# A minibinder for an AraC family regulator, one substitution at a time

The surface this minibinder covered was built from several helices and a short loop, with hydrophobic side chains lying among charged and polar ones. It belonged to a two-component transcriptional regulator of the AraC family, from Alcaligenaceae.

Target sequence: MSYVSPIIHPEESNEQNVLLAIKQHIASGPATLNLDELSQAIGISKKRISSIFRKQLGISATQFLRDERMRRAQRLLVQTSLDIRTIAQTLGYSSSANFSNAFRDYVGMSPSDFRDKAPMASITALQGSTRWSSSDF

The binder was a chain of 65 residues folded into three helices.

Starting design: MEEDLEKMSKEELERLHRRMQEYRKRTGAPPPNYDLDTEEGRRKFRNYLQMKFFFDPDFRRFVLQ

The two are predicted to dock like this:
């Protein structure tokens, strides 16, 4: 068979159809989420994807994808015993240091501390500890 | 989900927006900030919520409560 179906129908330039393709791709759980990978997977240029995010969502596509990677990092830390380096590689970070910095900015603690202390519910405890309260006796 | 967001008043969207900012404190990620006094800001915020609610059930659950 010589016919190869296109991955996405680019002639459907409706921005809502592109948004649907984007969220379906993200939901399918690819290991790597970055603008290059998304562009290649759905057959839409990086420039057009960025334009649609800005126009329809008012946000940076790059920042949105990074936040989703951090959410996935939290799941891997809680649900597996993979070491930090492996998680960083799985999520497409160039180094475990870059991953750990991004994770700390996102969550407020290191990946190792997050794994040791529990799932996302412990973020509330960190927020409480940054809020002074002498009534915690 | 999409129909529920389209039916929400400005006041209800403001509540969801405050919940989203509070979610940042739980996760540390800086969420976008929308101008809900404008129709364009409300439209962009609805689109953002539709996207996030589709694949992030923890976010959806927190923001809708």

Its second helix lay across target residues I22, K23, I26, A27, L57, I59 and F64, while the end of its first helix reached the target's Y106 and V107. At each step, a variant with one substitution was ranked against the incumbent, the best design up to that point. All structures and binding outcomes here were computed, and experiments might show something different.

## The end of the second helix

The first step was F to L at position 55, where the binder's phenylalanine had rested against the target's I26, F64 and E68. For predicted binding, the substitution was beneficial, and this variant became the incumbent.

Leucine kept I26 and F64, left E68 and reached A27, while its backbone formed a hydrogen bond with target R71. The smaller, branched side chain may have let the helix settle more comfortably on this hydrophobic patch. The gain came even though binder D58 lost its salt bridge to R71 and binder K52 ended up near that arginine's like charge.

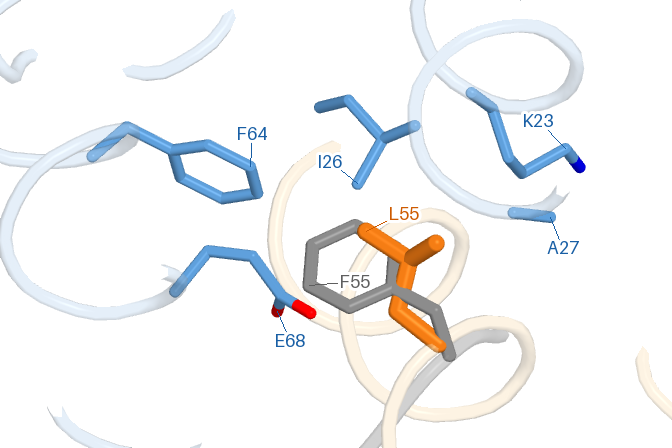
F to L at position 55, with the old side chain in gray, the new one in orange and target residues K23, I26, A27, F64 and E68 in blue. In every panel, a dashed line is a polar contact in that particular model; the description keeps to bonds found in a majority of the models.

Next came D to E at position 56, in the loop just after the helix, where the aspartate leaned on target R71. When this was introduced into the incumbent, modelled binding was essentially unchanged, so D56 stayed. The longer glutamate kept the contact and made a salt bridge with R71. Charge pairs at a protein surface compete with water, which may explain why this one added so little.

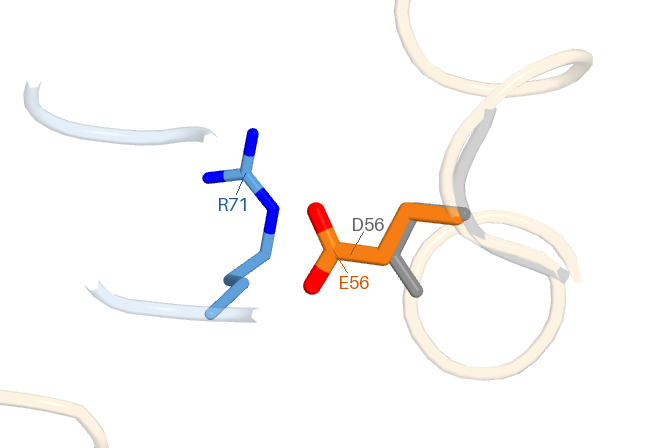
D to E at position 56, beside target R71.

## The third helix

The substitution R to L at position 61 replaced an arginine that had no lasting contact with the target. For this variant, binding was expected to persist unchanged, and the incumbent stood. Leucine only grazed the target's G128 and S129, probably burying too little of its hydrophobic surface to matter.

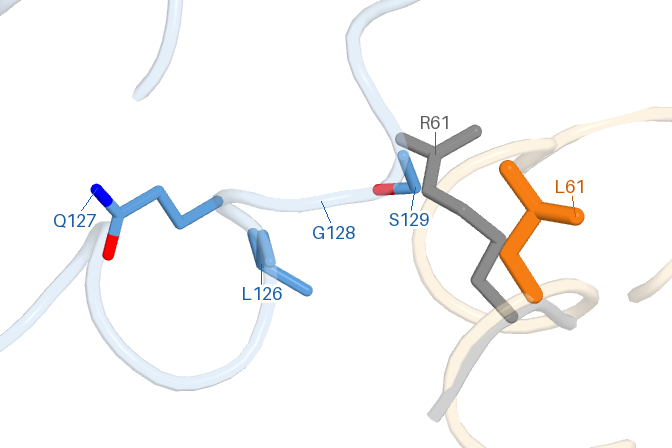
R to L at position 61, with target residues L126, Q127, G128 and S129.

The same unengaged arginine was then altered by R to Q at position 61. The binder's predicted grip was kept as it was, and R61 remained. Glutamine found no regular partner either. Charged, hydrophobic and neutral polar side chains had all fared alike, suggesting that the interface asked little of this position.

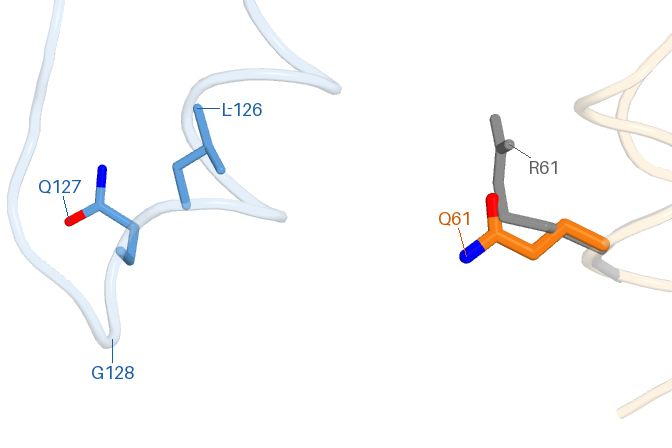
R to Q at position 61, with target residues L126, Q127 and G128.

## The flank of the second helix

With F to Y at position 54, a hydroxyl was added to a ring that lay against target K23 and A27. The substitution was neutral for computed binding and was not carried forward. Tyrosine touched the same residues, so the shared aromatic ring presumably did the work, and the hydroxyl gained no hydrogen bond to the target.

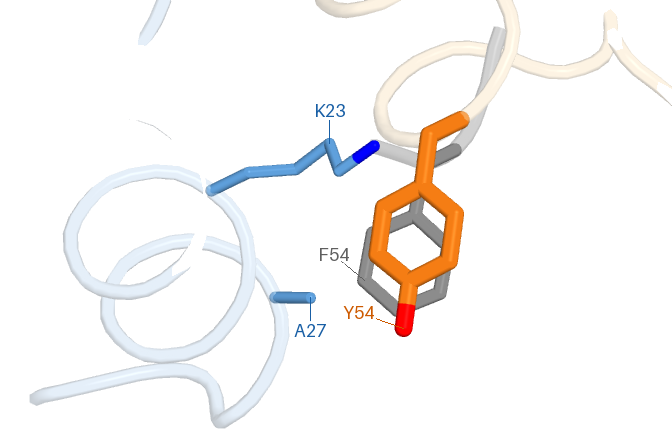
F to Y at position 54, alongside target K23 and A27.

## The first helix and the loop beyond it

In the first helix, R to M at position 24 replaced an arginine that formed a salt bridge with target D67. With methionine in place, predicted binding was left much the same, and the incumbent kept its arginine. The uncharged side chain had no persistent target contact, but binder D58 picked up a salt bridge with target R75. One charge pair may have offset the other, or neither may have been worth much.

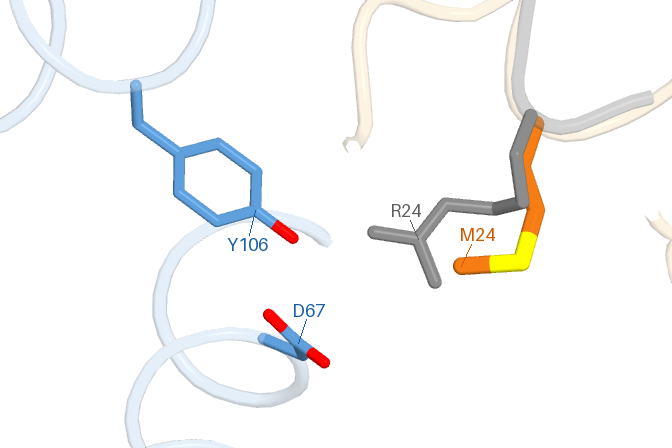
R to M at position 24, with target D67 and Y106.

One residue earlier, Y to T at position 23 removed a tyrosine that had no consistent contact with the target. For this variant, binding was predicted to deteriorate, and Y23 was retained.

Threonine did not engage the target either, and the losses appeared elsewhere. Binder R24 gave up its salt bridge with target D67, and binder Y34 no longer rested on target L57. The large ring may have helped hold the first helix and the following loop in position. Threonine is much smaller, and its branching close to the backbone also suits helices poorly.

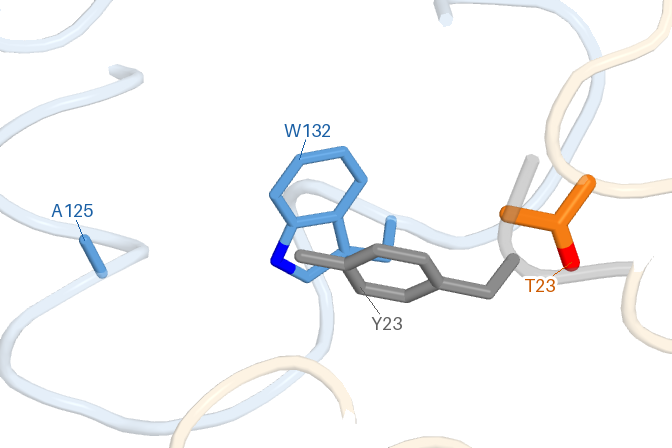
Y to T at position 23, with target A125 and W132.

The binder's loop was altered by A to L at position 29, where alanine sat against target Y106. Its modelled hold on the target stayed as it was, and alanine was kept. Leucine met the same tyrosine and nothing new, which suggests that a methyl group already supplied what this spot could use.

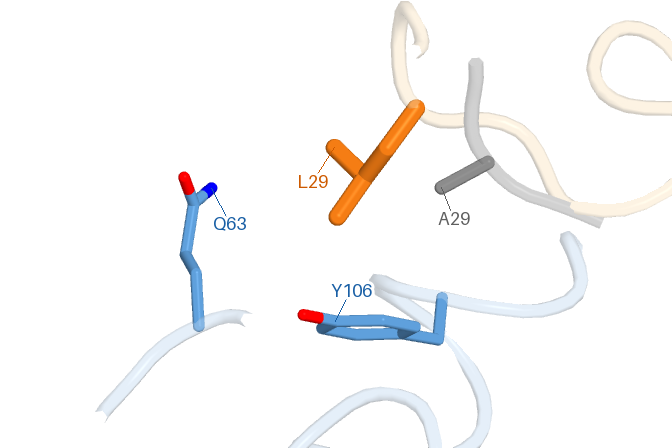
A to L at position 29, with target Q63 and Y106.

Farther along the loop came P to L at position 32, where proline touched target I59. This substitution was beneficial for predicted binding, and the new incumbent carried both L32 and L55.

Leucine still lay on I59, but its neighbours made fresh contacts. The backbone of binder T27 formed a hydrogen bond with target Q74, binder P30 met target Q63, and binder Y34 settled against target G58. Proline restricts the shape of the backbone, so replacing it plausibly let the loop follow the target more closely while preserving a hydrophobic contact.

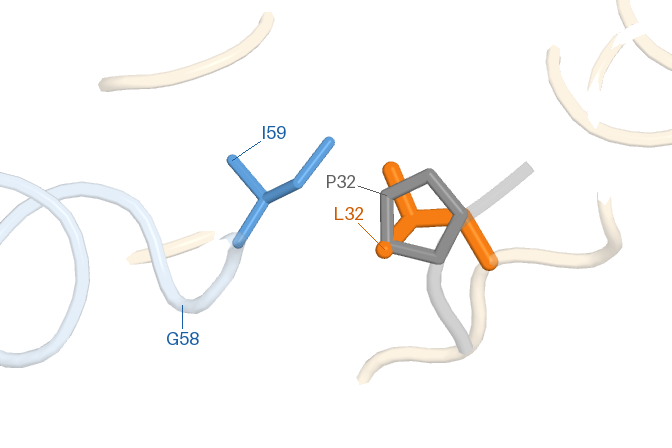
P to L at position 32, beside target G58 and I59.

Back in the first helix, R to N at position 26 shortened a side chain that only brushed target T124. When it entered the incumbent, computed binding was essentially unchanged, and the substitution was set aside. Asparagine had no stable target contact, and binder Y34 lost touch with target G58. Neither lost contact seemed to count for much here.

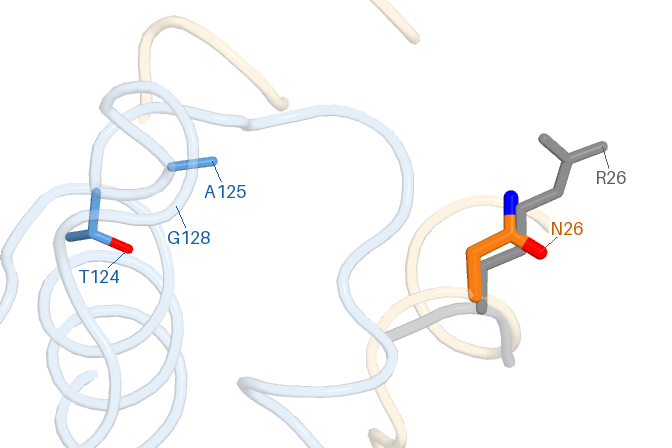
R to N at position 26, with target T124, A125 and G128.

## Facing the target's C-terminal stretch

The next step was R to P at position 61. In the current incumbent, this arginine formed a salt bridge with target D136. Binding of the proline variant was expected to remain about the same, so R61 stayed. Proline made no lasting contact, while binder K52 gained a salt bridge with target E68. Because proline often disrupts helices, its tolerance here was a further hint that this part of the third helix bore little load.

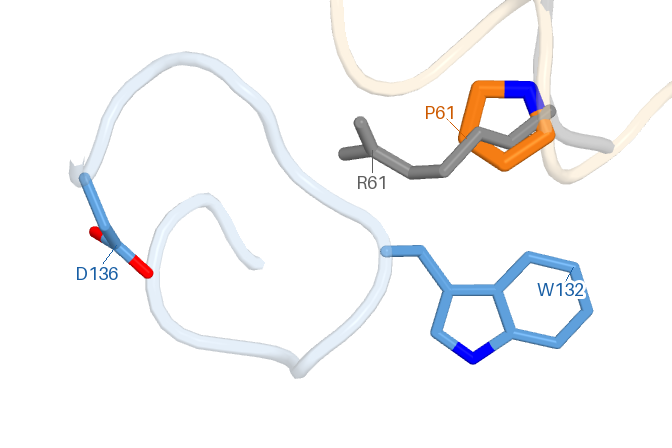
R to P at position 61, with target W132 and D136.

The third helix was also altered by D to T at position 58, whose aspartate lay near the like charge of target D136. The predicted grip neither tightened nor loosened, and the incumbent stood. Threonine nestled against target A125 and L126 and formed a hydrogen bond with the backbone of G128. Trading a repulsion for these contacts looked favorable, so the contacts alone did not explain the result.

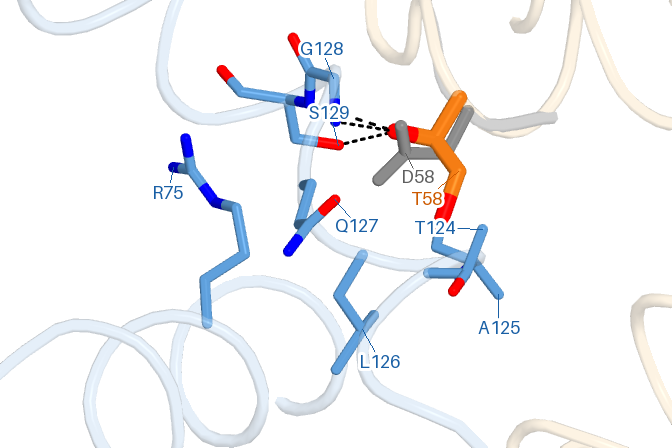
D to T at position 58, with target R75 and the stretch from T124 to S129.

## Along the second helix and around R71

The substitution Y to F at position 48 took the hydroxyl off a ring that pressed against target I59 and F64. It was neutral for modelled binding, and Y48 was kept. Phenylalanine held the same partners, implying that the hydroxyl was dispensable. Elsewhere, target R71 traded its contacts with binder L55 and D56 for contacts with Y23 and T27, and binder Y34 slipped off target G58. These changes may have roughly cancelled.

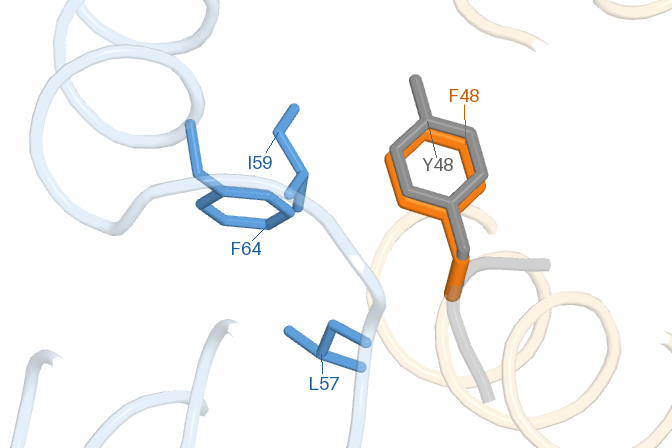
Y to F at position 48, with target L57, I59 and F64.

Then came D to Y at position 56, replacing the loop aspartate that rested on target R71. When this was introduced into the incumbent, predicted binding was greatly weakened, and the variant was dropped.

Tyrosine lay against target E68 and R71 and formed a hydrogen bond with E68, but the whole binder shifted. Although binder K52 gained a salt bridge with E68, L32 left target I59, N47 lost a hydrogen bond to target Q56, and the L55 backbone lost its bond to R71. Since glutamate had been tolerated, the likely trouble was the bulky ring, the loss of negative charge beside R71, or both.

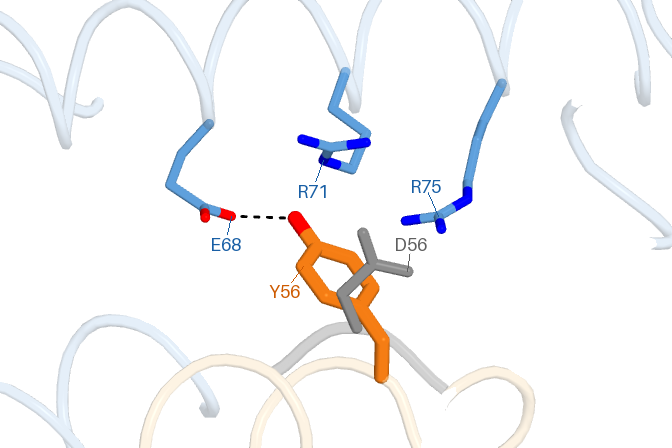
D to Y at position 56, with target E68, R71 and R75.

Within the second helix, M to F at position 51 replaced a methionine lodged among target K23, L57 and F64. For this variant, binding was predicted to hold level, and methionine stayed. The ring kept those partners and also reached target L19 and I22, while target R71 again moved from binder L55 and D56 to Y23 and T27. The site apparently had room for a larger group, though the extra packing may have been offset by that rearrangement.

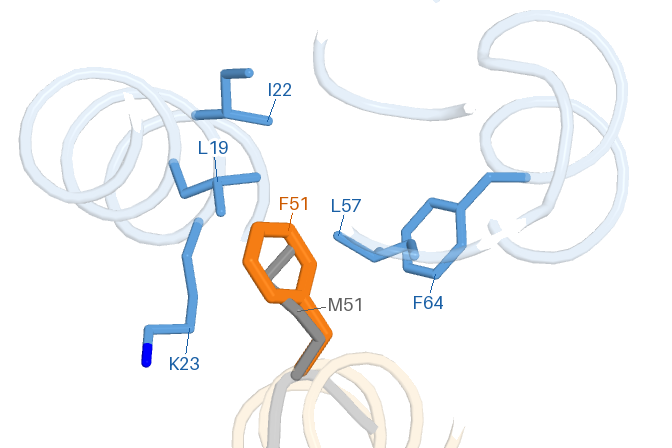
M to F at position 51, among target L19, I22, K23, L57 and F64.

## The turn out of the first helix

The binder was altered by G to Y at position 28, a loop glycine that lightly skimmed target Y106 and V107. Its computed grip stayed as it was, and the substitution was not kept. Tyrosine spread over target V107, M109 and F114. Binder K44 also met target G58, and binder D56 formed a salt bridge with target R71. Why these additions brought no advantage was not evident from the contacts.

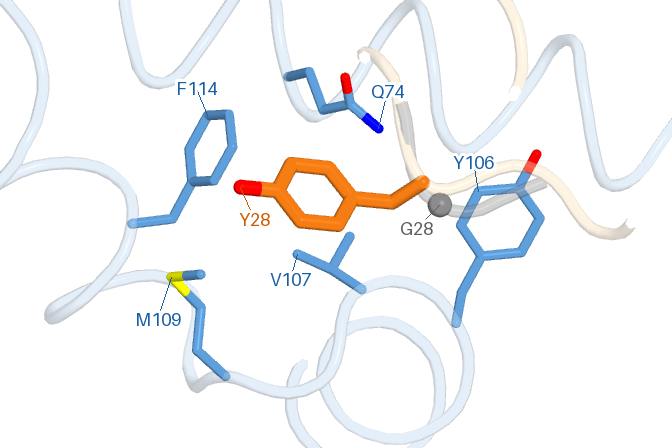
G to Y at position 28, with target Q74, Y106, V107, M109 and F114.

## The whole interface

The best design in the series combined F to L at position 55 with P to L at position 32. It ranked far above the start in predicted binding, and its interface was modelled with confidence.

Final design: MEEDLEKMSKEELERLHRRMQEYRKRTGAPPLNYDLDTEEGRRKFRNYLQMKFFLDPDFRRFVLQ

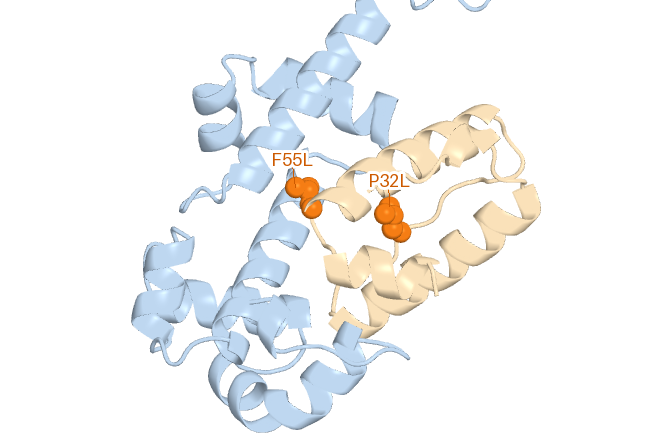
The final complex, with the target in pale blue, the binder in pale orange and the side chains that differ from the start as orange spheres.

## What this target wanted from a binder

The predictions favored a hydrophobic face on the binder's second helix, with positions 48, 51, 54 and 55 covering the target's K23, I26, A27, L57, I59 and F64. Leucine was preferred to phenylalanine at 55. Tyrosine and phenylalanine served about equally at 48 and 54, as did methionine and phenylalanine at 51. Binder R43 and N47 added hydrogen bonds around target K55 and Q56, though neither was varied.

In the loop after the first helix, the predictions favored leucine over proline at 32, against target I59, with binder Y34 lying on target L57 and G58. They also favored keeping tyrosine at 23 and an acidic residue at 56, near target R71.

The substitutions to avoid, on this computed evidence, were threonine at 23 and especially tyrosine at 56, both of which cost contacts well away from the changed residue. Larger side chains at 28 and 29, and removal of the charge at 24, 26, 58 or 61, made little difference to predicted binding, even where they added contacts.